# Editing a nanobody against DNA polymerase mu

Target, DNA polymerase mu from Theria: GTPPSTRFPGVAIYLVEPRMGRSRRAFLTGLARSKGFRVLDACSSEATHVVMEETSAEEAVSWQERRMAAAPPGCTPPALLDISWLTESLGAGQPVPVECRHRLE

Starting nanobody, numbered sequentially along the chain: QVQLQESGGGLVQAGGSLRLSCAASGSTSGIDLMGWYRQAPGKEREFVAGILRAGLTNYADSVKGRFTISRDNDTVYLQMNSLKPEDTAVYYCAATERRTSYYSGDPEYWGQGTQVTVSS

The two are predicted to dock like this:
Amino acid sequence: GTPPSTRFPGVAIYLVEPRMGRSRRAFLTGLARSKGFRVLDACSSEATHVVMEETSAEEAVSWQERRMAAAPPGCTPPALLDISWLTESLGAGQPVPVECRHRLE
Amino acid sequence: QVQLQESGGGLVQAGGSLRLSCAASGSTSGIDLMGWYRQAPGKEREFVAGILRAGLTNYADSVKGRFTISRDNDTVYLQMNSLKPEDTAVYYCAATERRTSYYSGDPEYWGQGTQVTVSS
């Protein structure tokens, strides 16, 4: 069979693993996919929402700078978001608007 | 340190129900994800159900609609309805802390397991 359809065009989520841990990342990925979210297995230029846990603004910016150095020119950088954006969106069953409290910088 | 104690396993006829409980004790404030895994003889341990402190739940496809996980503070429950012989396994409670960048990804804490046997 085919994988479940994604329901939210323009939303491609990448979960950054080191701070989140593999078992939590797998749980959140499975839950998100069950609700129709597209969750990427690997970080790619398709990512629109990069979700991090226990990550400072400085760490998030450093991560993004390393990623953008390797990205094709002209790529729109993804939103760098705290885990709260994801858990709120999962609770709502749809992507919530990104607000200042979700952003890591 | 966190200790997990399961209870509620046993022998039940196919179609029956069991309710598993798992109480966490110790330094539990850092625990976010709690859940259940199971291991049948000769098989790998597999995820069954999990629940975050915020109340979000997820289930393995094989148990959706039959099992319900719930949580009351540091105790999680697994209500297992419409049991099948294929559900026969040792059921383990597991708990996961939030970690800094060095976490390997497996749950840190495991219970001793409780046997569930479903007879045909």
């Amino acid at each position: 069979g085919t994988p479940p359809s994604t329901r939210f065009p323009g939303v491609a989520i990448y979960l950054v693993e080191p701070r989140m841990g593999r078992s939590r990342r797998a749980f959140l990925t499975g839950l998100a996919r069950s609700k129709g979210f597209r969750v990427l297995d690997a970080c790619s230029s398709e990512a629109t929402h990069v979700v991090m846990e226990e990550t400072s603004a400085e760490e998030a910016v450093s991560w993004q700078e390393r990623r953008m150095a390797a990205a094709p020119p002209g790529c729109t950088p993804p939103a760098l978001l705290d885990i709260s954006w994801l858990t709120e969106s999962l609770g709502a069953g749809q992507p919530v608007p990104v607000e200042c409290r979700h952003r890591l910088e | 340190q966190v200790q997990l104690q399961e209870s509620g396993g046993g022998l039940v006829q196919a179609g029956g129900s069991l309710r598993l409980s798992c109480a966490a004790s110790g330094s539990t404030s850092g625990i976010d994800l709690m859940g259940w895994y199971r291991q049948a003889p000769g098989k790998e341990r597999e995820f069954v159900a999990g629940i975050l402190r915020a109340g979000l739940t997820n289930y393995a496809d094989s148990v959706k609609g039959r099992f319900t996980i719930s949580r009351d503070n540091d105790t999680v429950y697994l209500q297992m309805n419409s049991l099948k012989p294929e559900d026969t396994a040792v059921y383990y409670c597991a708990a996961t802390e939030r970690r800094t960048s060095y976490y390997s990804g497996d749950p840190e804490y495991w219970g001793q397991g409780t046997q569930v046997t479903v007879s045909s």

All structures and binding effects described here are computed predictions, not measurements.

## Candidate 1

L56F puts an aromatic ring in place of a leucine in the binder's CDR2. The starting design, our first parent, cannot be placed reliably on the target, so L56 has no contacts to assign. The predicted effect on binding is unfavorable. The variant's placement is uncertain too, leaving no structural explanation.

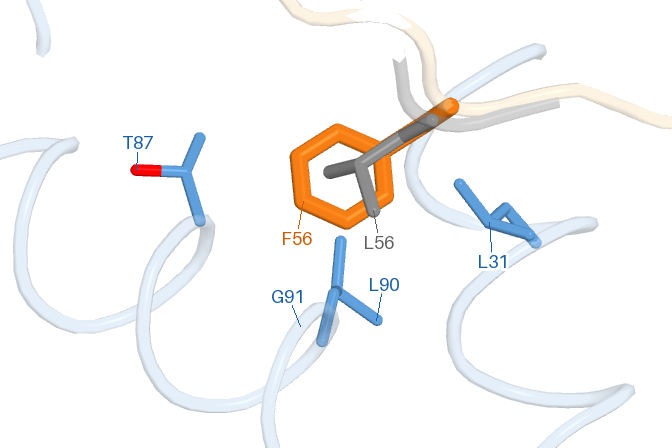
L56F near target L31, T87, L90 and G91, with the old side chain in gray, the new one in orange and target residues in blue, as in every close-up. Only one of the repeated predictions is pictured each time, with dashes for its possible hydrogen bonds; the description keeps to bonds found in a majority of the models.

## Candidate 2

R98Q/D106Y removes a positive and a negative charge from CDR3, where neither residue has a known partner. The complex is likely no tighter or looser than the parent's. It still lacks a defined pose, so this says little about either position, and the parent stays.

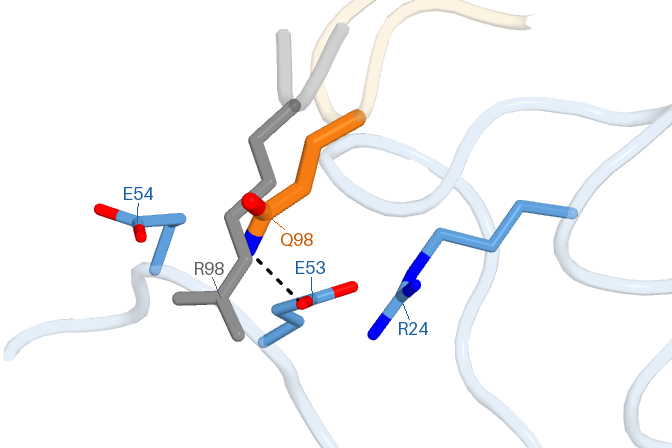
R98Q with target R24, E53 and E54.

## Candidate 3

G50D/T96E adds an acid to CDR2 and another to CDR3, again at positions with no assignable contacts. Were the binder to take on both, we would expect a loss of binding. No credible pose emerges, and we cannot tell which acid is responsible.

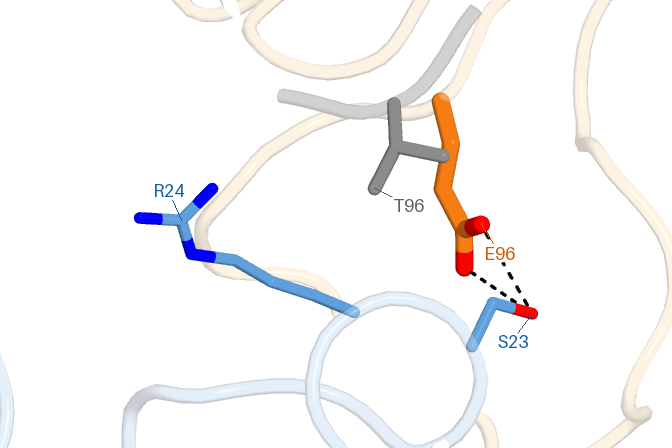
T96E with target S23 and R24.

## Candidate 4

L52V shortens a CDR2 leucine whose partners are likewise unresolved. It yields a binder predicted to be looser. Valine has less reach and branches closer to the backbone, but without a dependable complex there is no contact to blame.

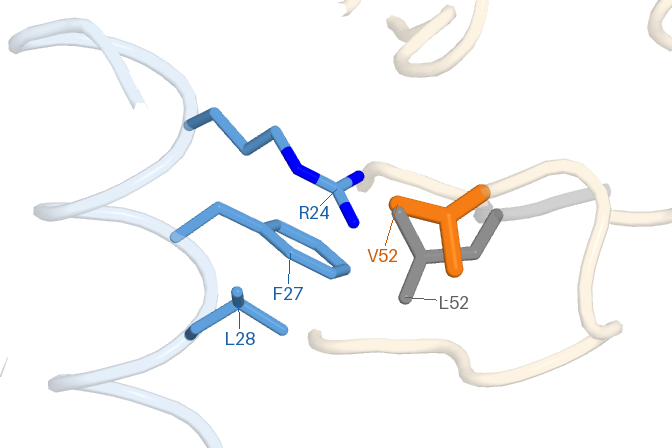
L52V with target R24, F27 and L28.

## Candidate 5

T57A/Y102E trims a CDR2 threonine and turns a CDR3 tyrosine into an acid, neither having established contacts. The predicted interface is better than the parent's, and this candidate becomes the new parent.

We now have a credible pose, with the binder against the target helix carrying R24, F27 and L31. A57 only grazes target F27 and L31, and E102 only grazes target R22. An acid may suit this arginine-rich stretch, but such faint contacts do not explain the gain, and neither edit can be credited alone.

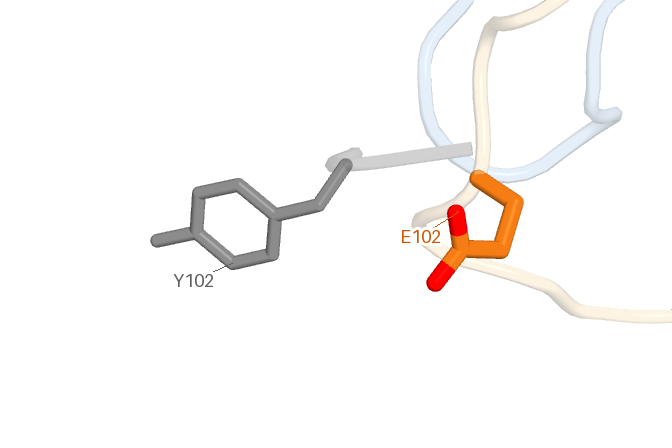
Y102E, with the old binder superposed on the new pose and no target residue near enough to draw.

## Candidate 6

N58V changes a CDR2 asparagine that lies against F27 and L31 on the target helix. The variant's predicted hold on the target is much weaker, and the defined pose disappears. Valine might seem a natural partner for two hydrophobic residues, but the site may depend on asparagine's flat amide or tolerate branching near the backbone poorly.

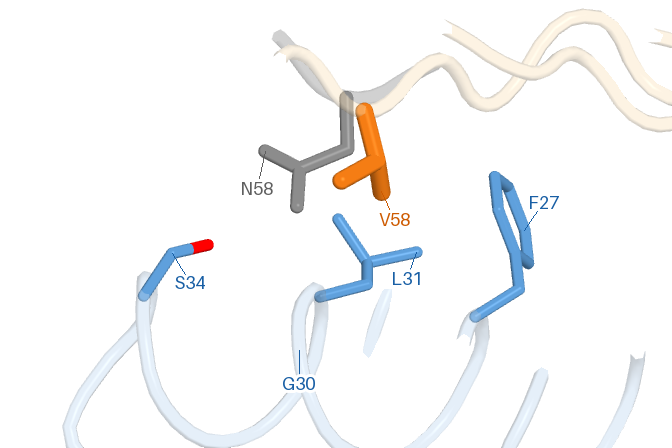
N58V with target F27, G30, L31 and S34.

## Candidate 7

N58Q keeps that amide and adds one methylene to the side chain resting on target F27 and L31. The computed effect on binding is unfavorable.

Q58 retains both contacts, reaches target G30 and hydrogen-bonds to the L31 backbone, while binder L56 also meets L31. Elsewhere, however, binder R99 loses its salt bridge to target E54. The longer side chain may shift the binder enough to cost more than it adds locally.

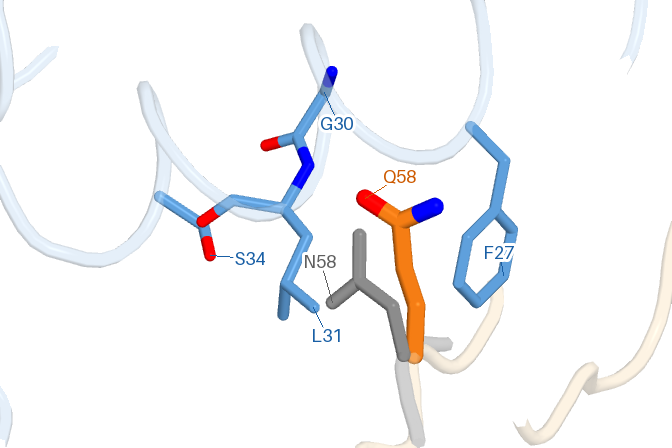
N58Q with target F27, G30, L31 and S34.

## Candidate 8

D32S removes the CDR1 carboxylate that forms a salt bridge with target R24. The complex is likely far looser than the parent's, and the binder can no longer be placed with confidence. Serine is shorter and uncharged, so this single edit suggests that the pairing with R24 anchors the pose.

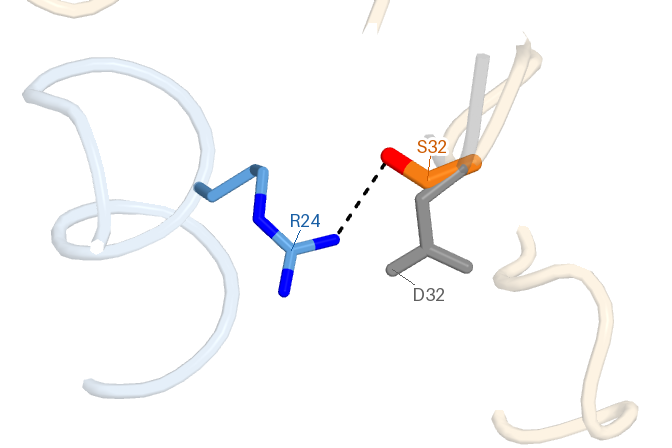
D32S with target R24.

## Candidate 9

L33Q makes the next CDR1 residue polar, where leucine sits against target F27. With this edit we would expect a loss of binding.

Q33 still touches F27 and adds a hydrogen bond to target R24. Binder T96 loses its hydrogen bond to target S23, and binder R99 is no longer close to the like charge of target R19. The new bond probably does not repay the loss of a hydrocarbon surface against the ring.

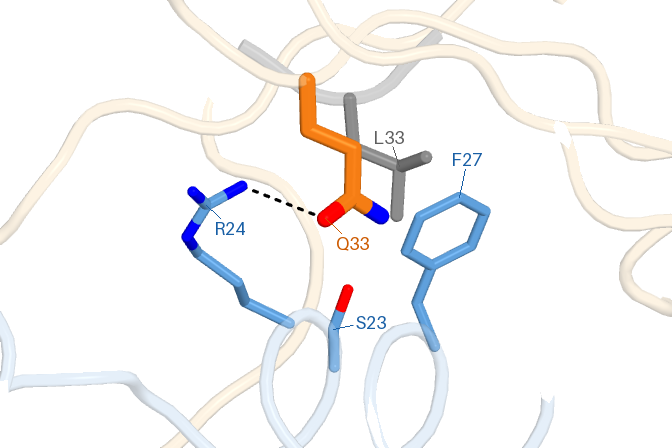
L33Q with target S23, R24 and F27.

## Candidate 10

L33T/R98N replaces both the leucine on target F27 and a CDR3 arginine that lies near the like charge of target R24. The pair yields a much looser binder in the prediction, with no reliable pose. Any relief of repulsion is evidently insufficient. Poorer packing on F27 would fit the previous result, though the two edits cannot be separated.

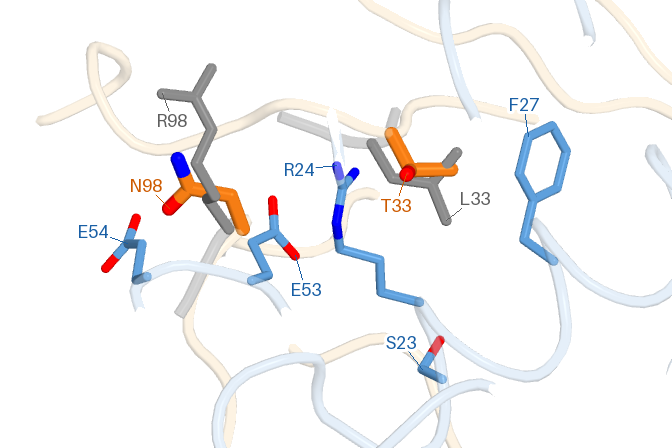
L33T/R98N with target S23, R24, F27, E53 and E54.

## Candidate 11

D32E/R99A lengthens the acid paired with target R24 and truncates a CDR3 arginine. That arginine lies against target R19, despite their shared charge, and against E54, with which it forms a salt bridge. The predicted interface is far worse than the parent's, and the pose becomes uncertain. Glutamate may misplace the carboxylate, alanine may give up too much contact, or both.

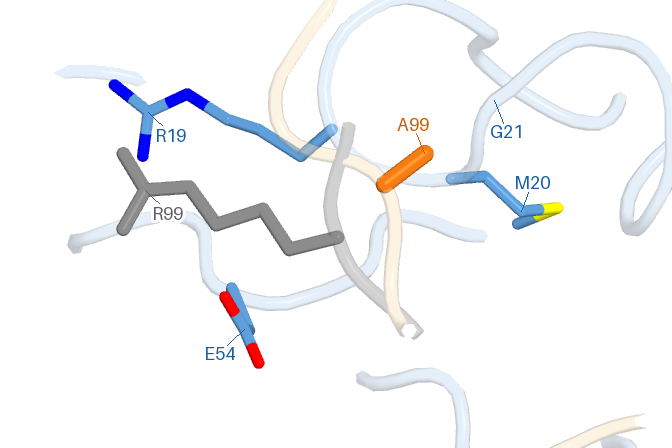
R99A with target R19, M20, G21 and E54.

## Candidate 12

L33N returns to the leucine on target F27, this time with an amide of similar size and shape. The variant's hold is predicted to be much weaker, with no convincing placement. Together with L33Q, this points to a need for hydrophobic character. Glutamine may fare less badly because its extra methylene preserves some packing.

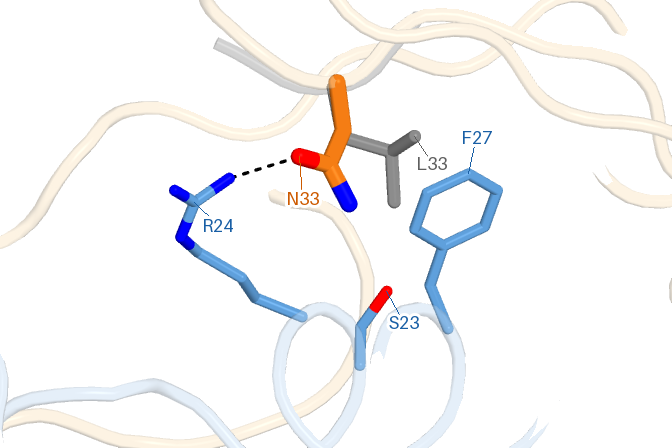
L33N with target S23, R24 and F27.

## Candidate 13

G50Y installs a large ring at a CDR2 glycine that only brushes target F27. The predicted effect is strongly unfavorable, and the pose is lost. The absence of a side chain probably leaves room for F27, which tyrosine would crowd. G50D was also part of an unfavorable pair, although that is weaker evidence.

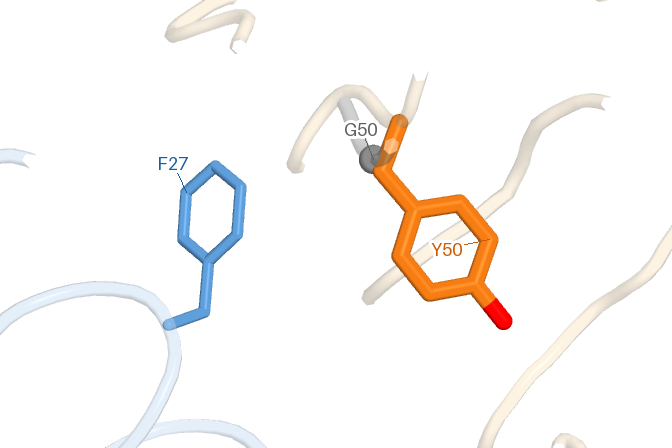
G50Y with target F27.

## Candidate 14

Y103W enlarges a CDR3 aromatic residue whose backbone hydrogen-bonds to target R22. The complex is likely looser than the parent's. W103 makes only a glancing contact with R22 and lacks the hydrogen bond, although binder L56 gains contact with target L31. Since the lost bond involves the binder's main chain, the bulkier indole may be displacing the loop.

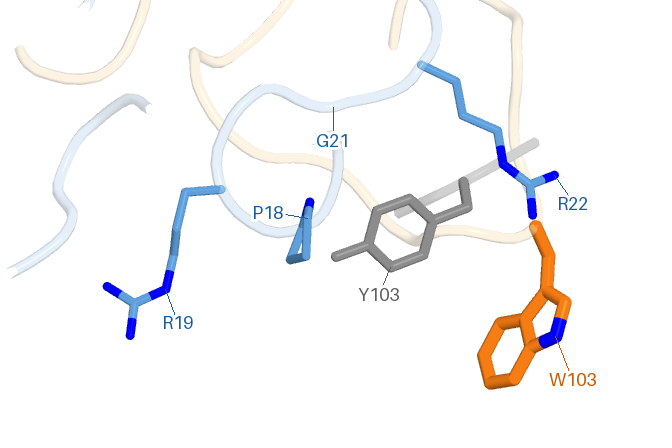
Y103W with target P18, R19, G21 and R22.

## Candidate 15

R98K/R99P changes two adjacent CDR3 arginines. R98 sits near the positive charge of target R24, while R99 lies against target R19 and forms a salt bridge with E54. Were the binder to adopt both edits, we would expect improved binding, and the pair is carried forward.

K98 remains near R24, but now rests against it and forms salt bridges with target E53 and E54. P99 fits against the target loop at R19, M20 and G21, without the charge repulsion. Binder D106 settles onto target G21 and R22 and hydrogen-bonds to the R22 backbone, while the bond from binder T96 to target S23 is lost.

Plausibly lysine takes over the pairing with E54 while proline stiffens CDR3 in a useful shape. Alanine at 99 would also have removed the repulsion, but it offers no ring and came with a different second edit. Neither edit here is tested alone.

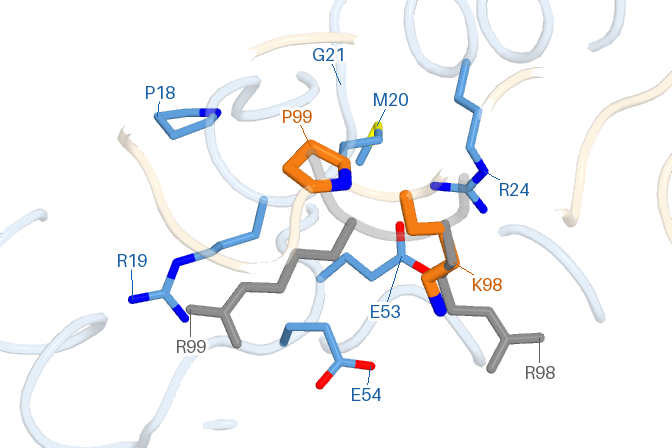
R98K/R99P with target P18, R19, M20, G21, R24, E53 and E54.

## Candidate 16

L33M/K98Y replaces the leucine now touching target R24 and F27, along with the lysine that lies on R24 and bridges to E53 and E54. It yields a binder predicted to be far looser, without a well-defined pose. Tyrosine cannot make those salt bridges, which is a plausible cause, but flexible methionine may also fit less well than leucine.

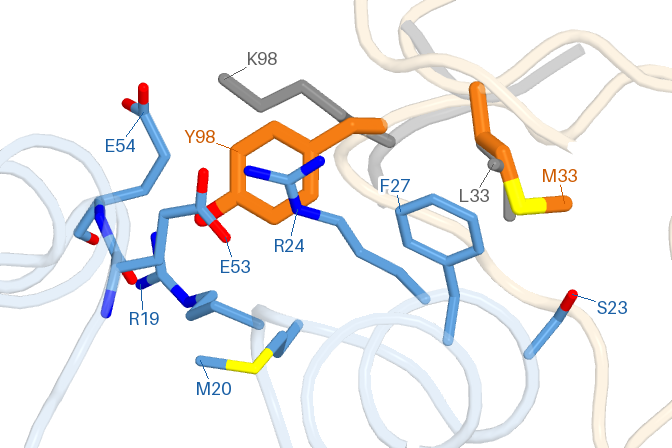
L33M/K98Y with target R19, M20, S23, R24, F27, E53 and E54.

## Candidate 17

L52M/E108G changes a CDR2 leucine resting on target F27 and a CDR3 glutamate hydrogen-bonded to target S23. The interface is likely about equal to the parent's, so the parent is retained.

M52 keeps F27 and extends to target L28, whereas G108 makes no persistent contact. Either both changes matter little, or extra packing offsets the lost bond. Taken with L52V, this suggests that position 52 needs some hydrophobic reach.

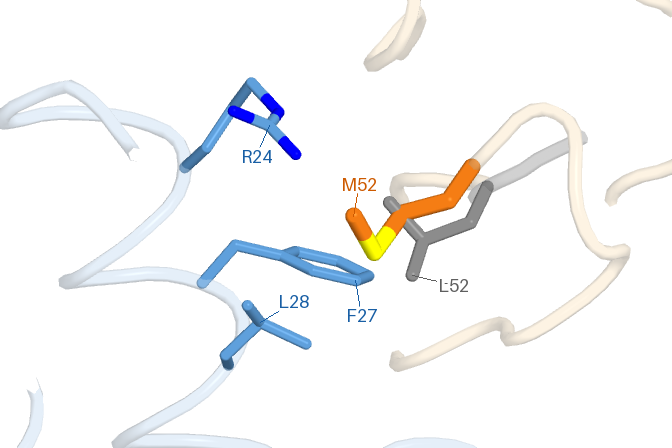
L52M with target R24, F27 and L28.

## Candidate 18

D32Q/N58T neutralizes the aspartate that lies against target R24 and pairs with its charge, and also replaces the asparagine on target F27 and L31. The predicted hold is much weaker, and no trustworthy pose remains. Either edit could suffice: glutamine, like serine, cannot form the salt bridge, and threonine branches near the backbone as valine does.

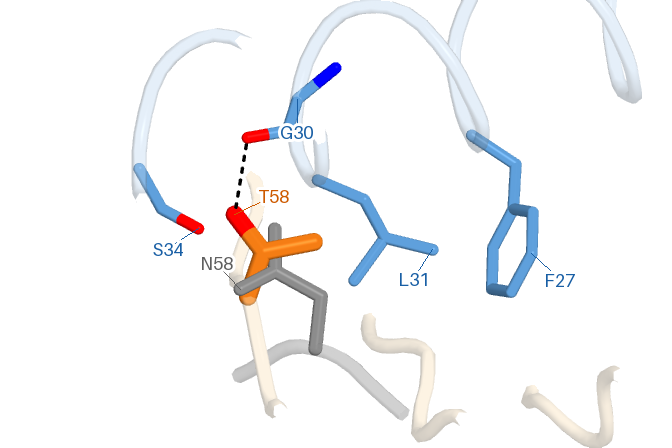
D32Q/N58T with target F27, G30, L31 and S34.

## Candidate 19

G30R puts a long, basic side chain on a CDR1 glycine with no lasting target contact. The predicted effect on binding is favorable, and the edit is kept. Binder R30 forms a salt bridge with target E54, which binder K98 also engages. The gain probably comes from reaching this acidic patch from a second loop, at a position with no contact to sacrifice.

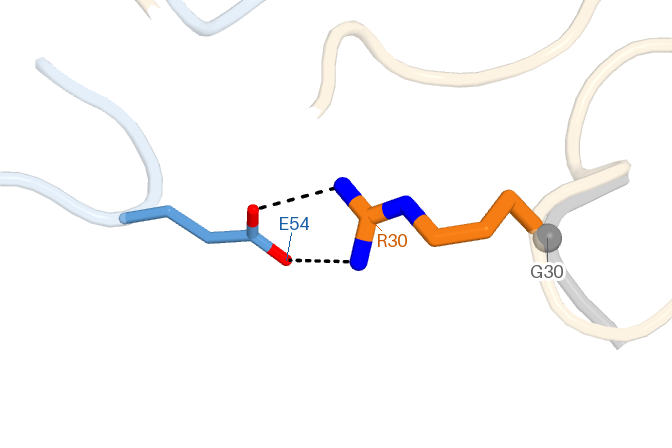
G30R with target E54.

## The resulting design and what the target wants

The best design overall is candidate 19, carrying G30R/T57A/R98K/R99P/Y102E. Its interface is modelled with confidence, and it is predicted to bind far better than the starting nanobody.

Final sequence: QVQLQESGGGLVQAGGSLRLSCAASGSTSRIDLMGWYRQAPGKEREFVAGILRAGLANYADSVKGRFTISRDNDTVYLQMNSLKPEDTAVYYCAATEKPTSEYSGDPEYWGQGTQVTVSS

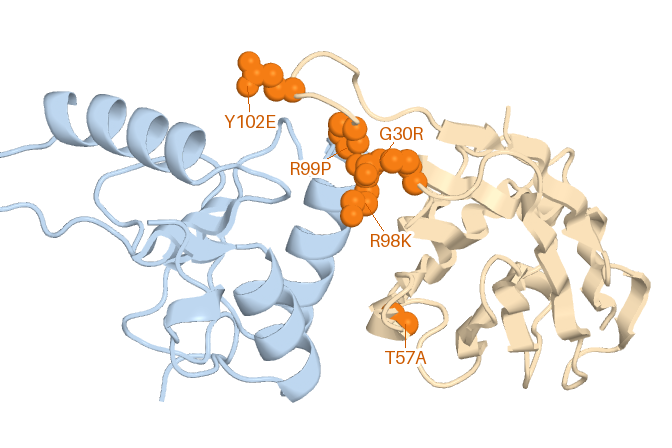
The whole final complex, with the target in pale blue, the binder in pale orange and side chains that differ from the start as orange spheres.

The predictions favor a close fit around target F27, supplied by binder L33, F47, L52 and N58, with N58 also covering target L31. Position 33 prefers leucine, position 52 appears to accept leucine or methionine, and position 58 prefers asparagine to every replacement tried. Glycine at 50 seems to leave necessary space. Binder L56 extends the packing to target T87 and L90.

Around that core, the predictions favor well-placed charges: aspartate at binder position 32 for target R24, lysine at 98 for target E53 and E54, and arginine at 30 for E54. Along target P18 to S23, CDR3 contributes shape and hydrogen bonds. Binder P99 lies over R19 to G21, E102 rests on P18, and D106 bonds to the backbone of R22 and S23, while binder T96 and E108 also contact S23. A57, E102, K98 and P99 entered in pairs, so their individual worth remains uncertain.

The changes to avoid, on these predictions, are polar residues at binder position 33, loss of charge at 32 or 98, early branching or extra length at 58, and added bulk at 50 or 103. A new hydrogen bond alone is no guide, since both glutamines that gained one came with weaker predicted binding.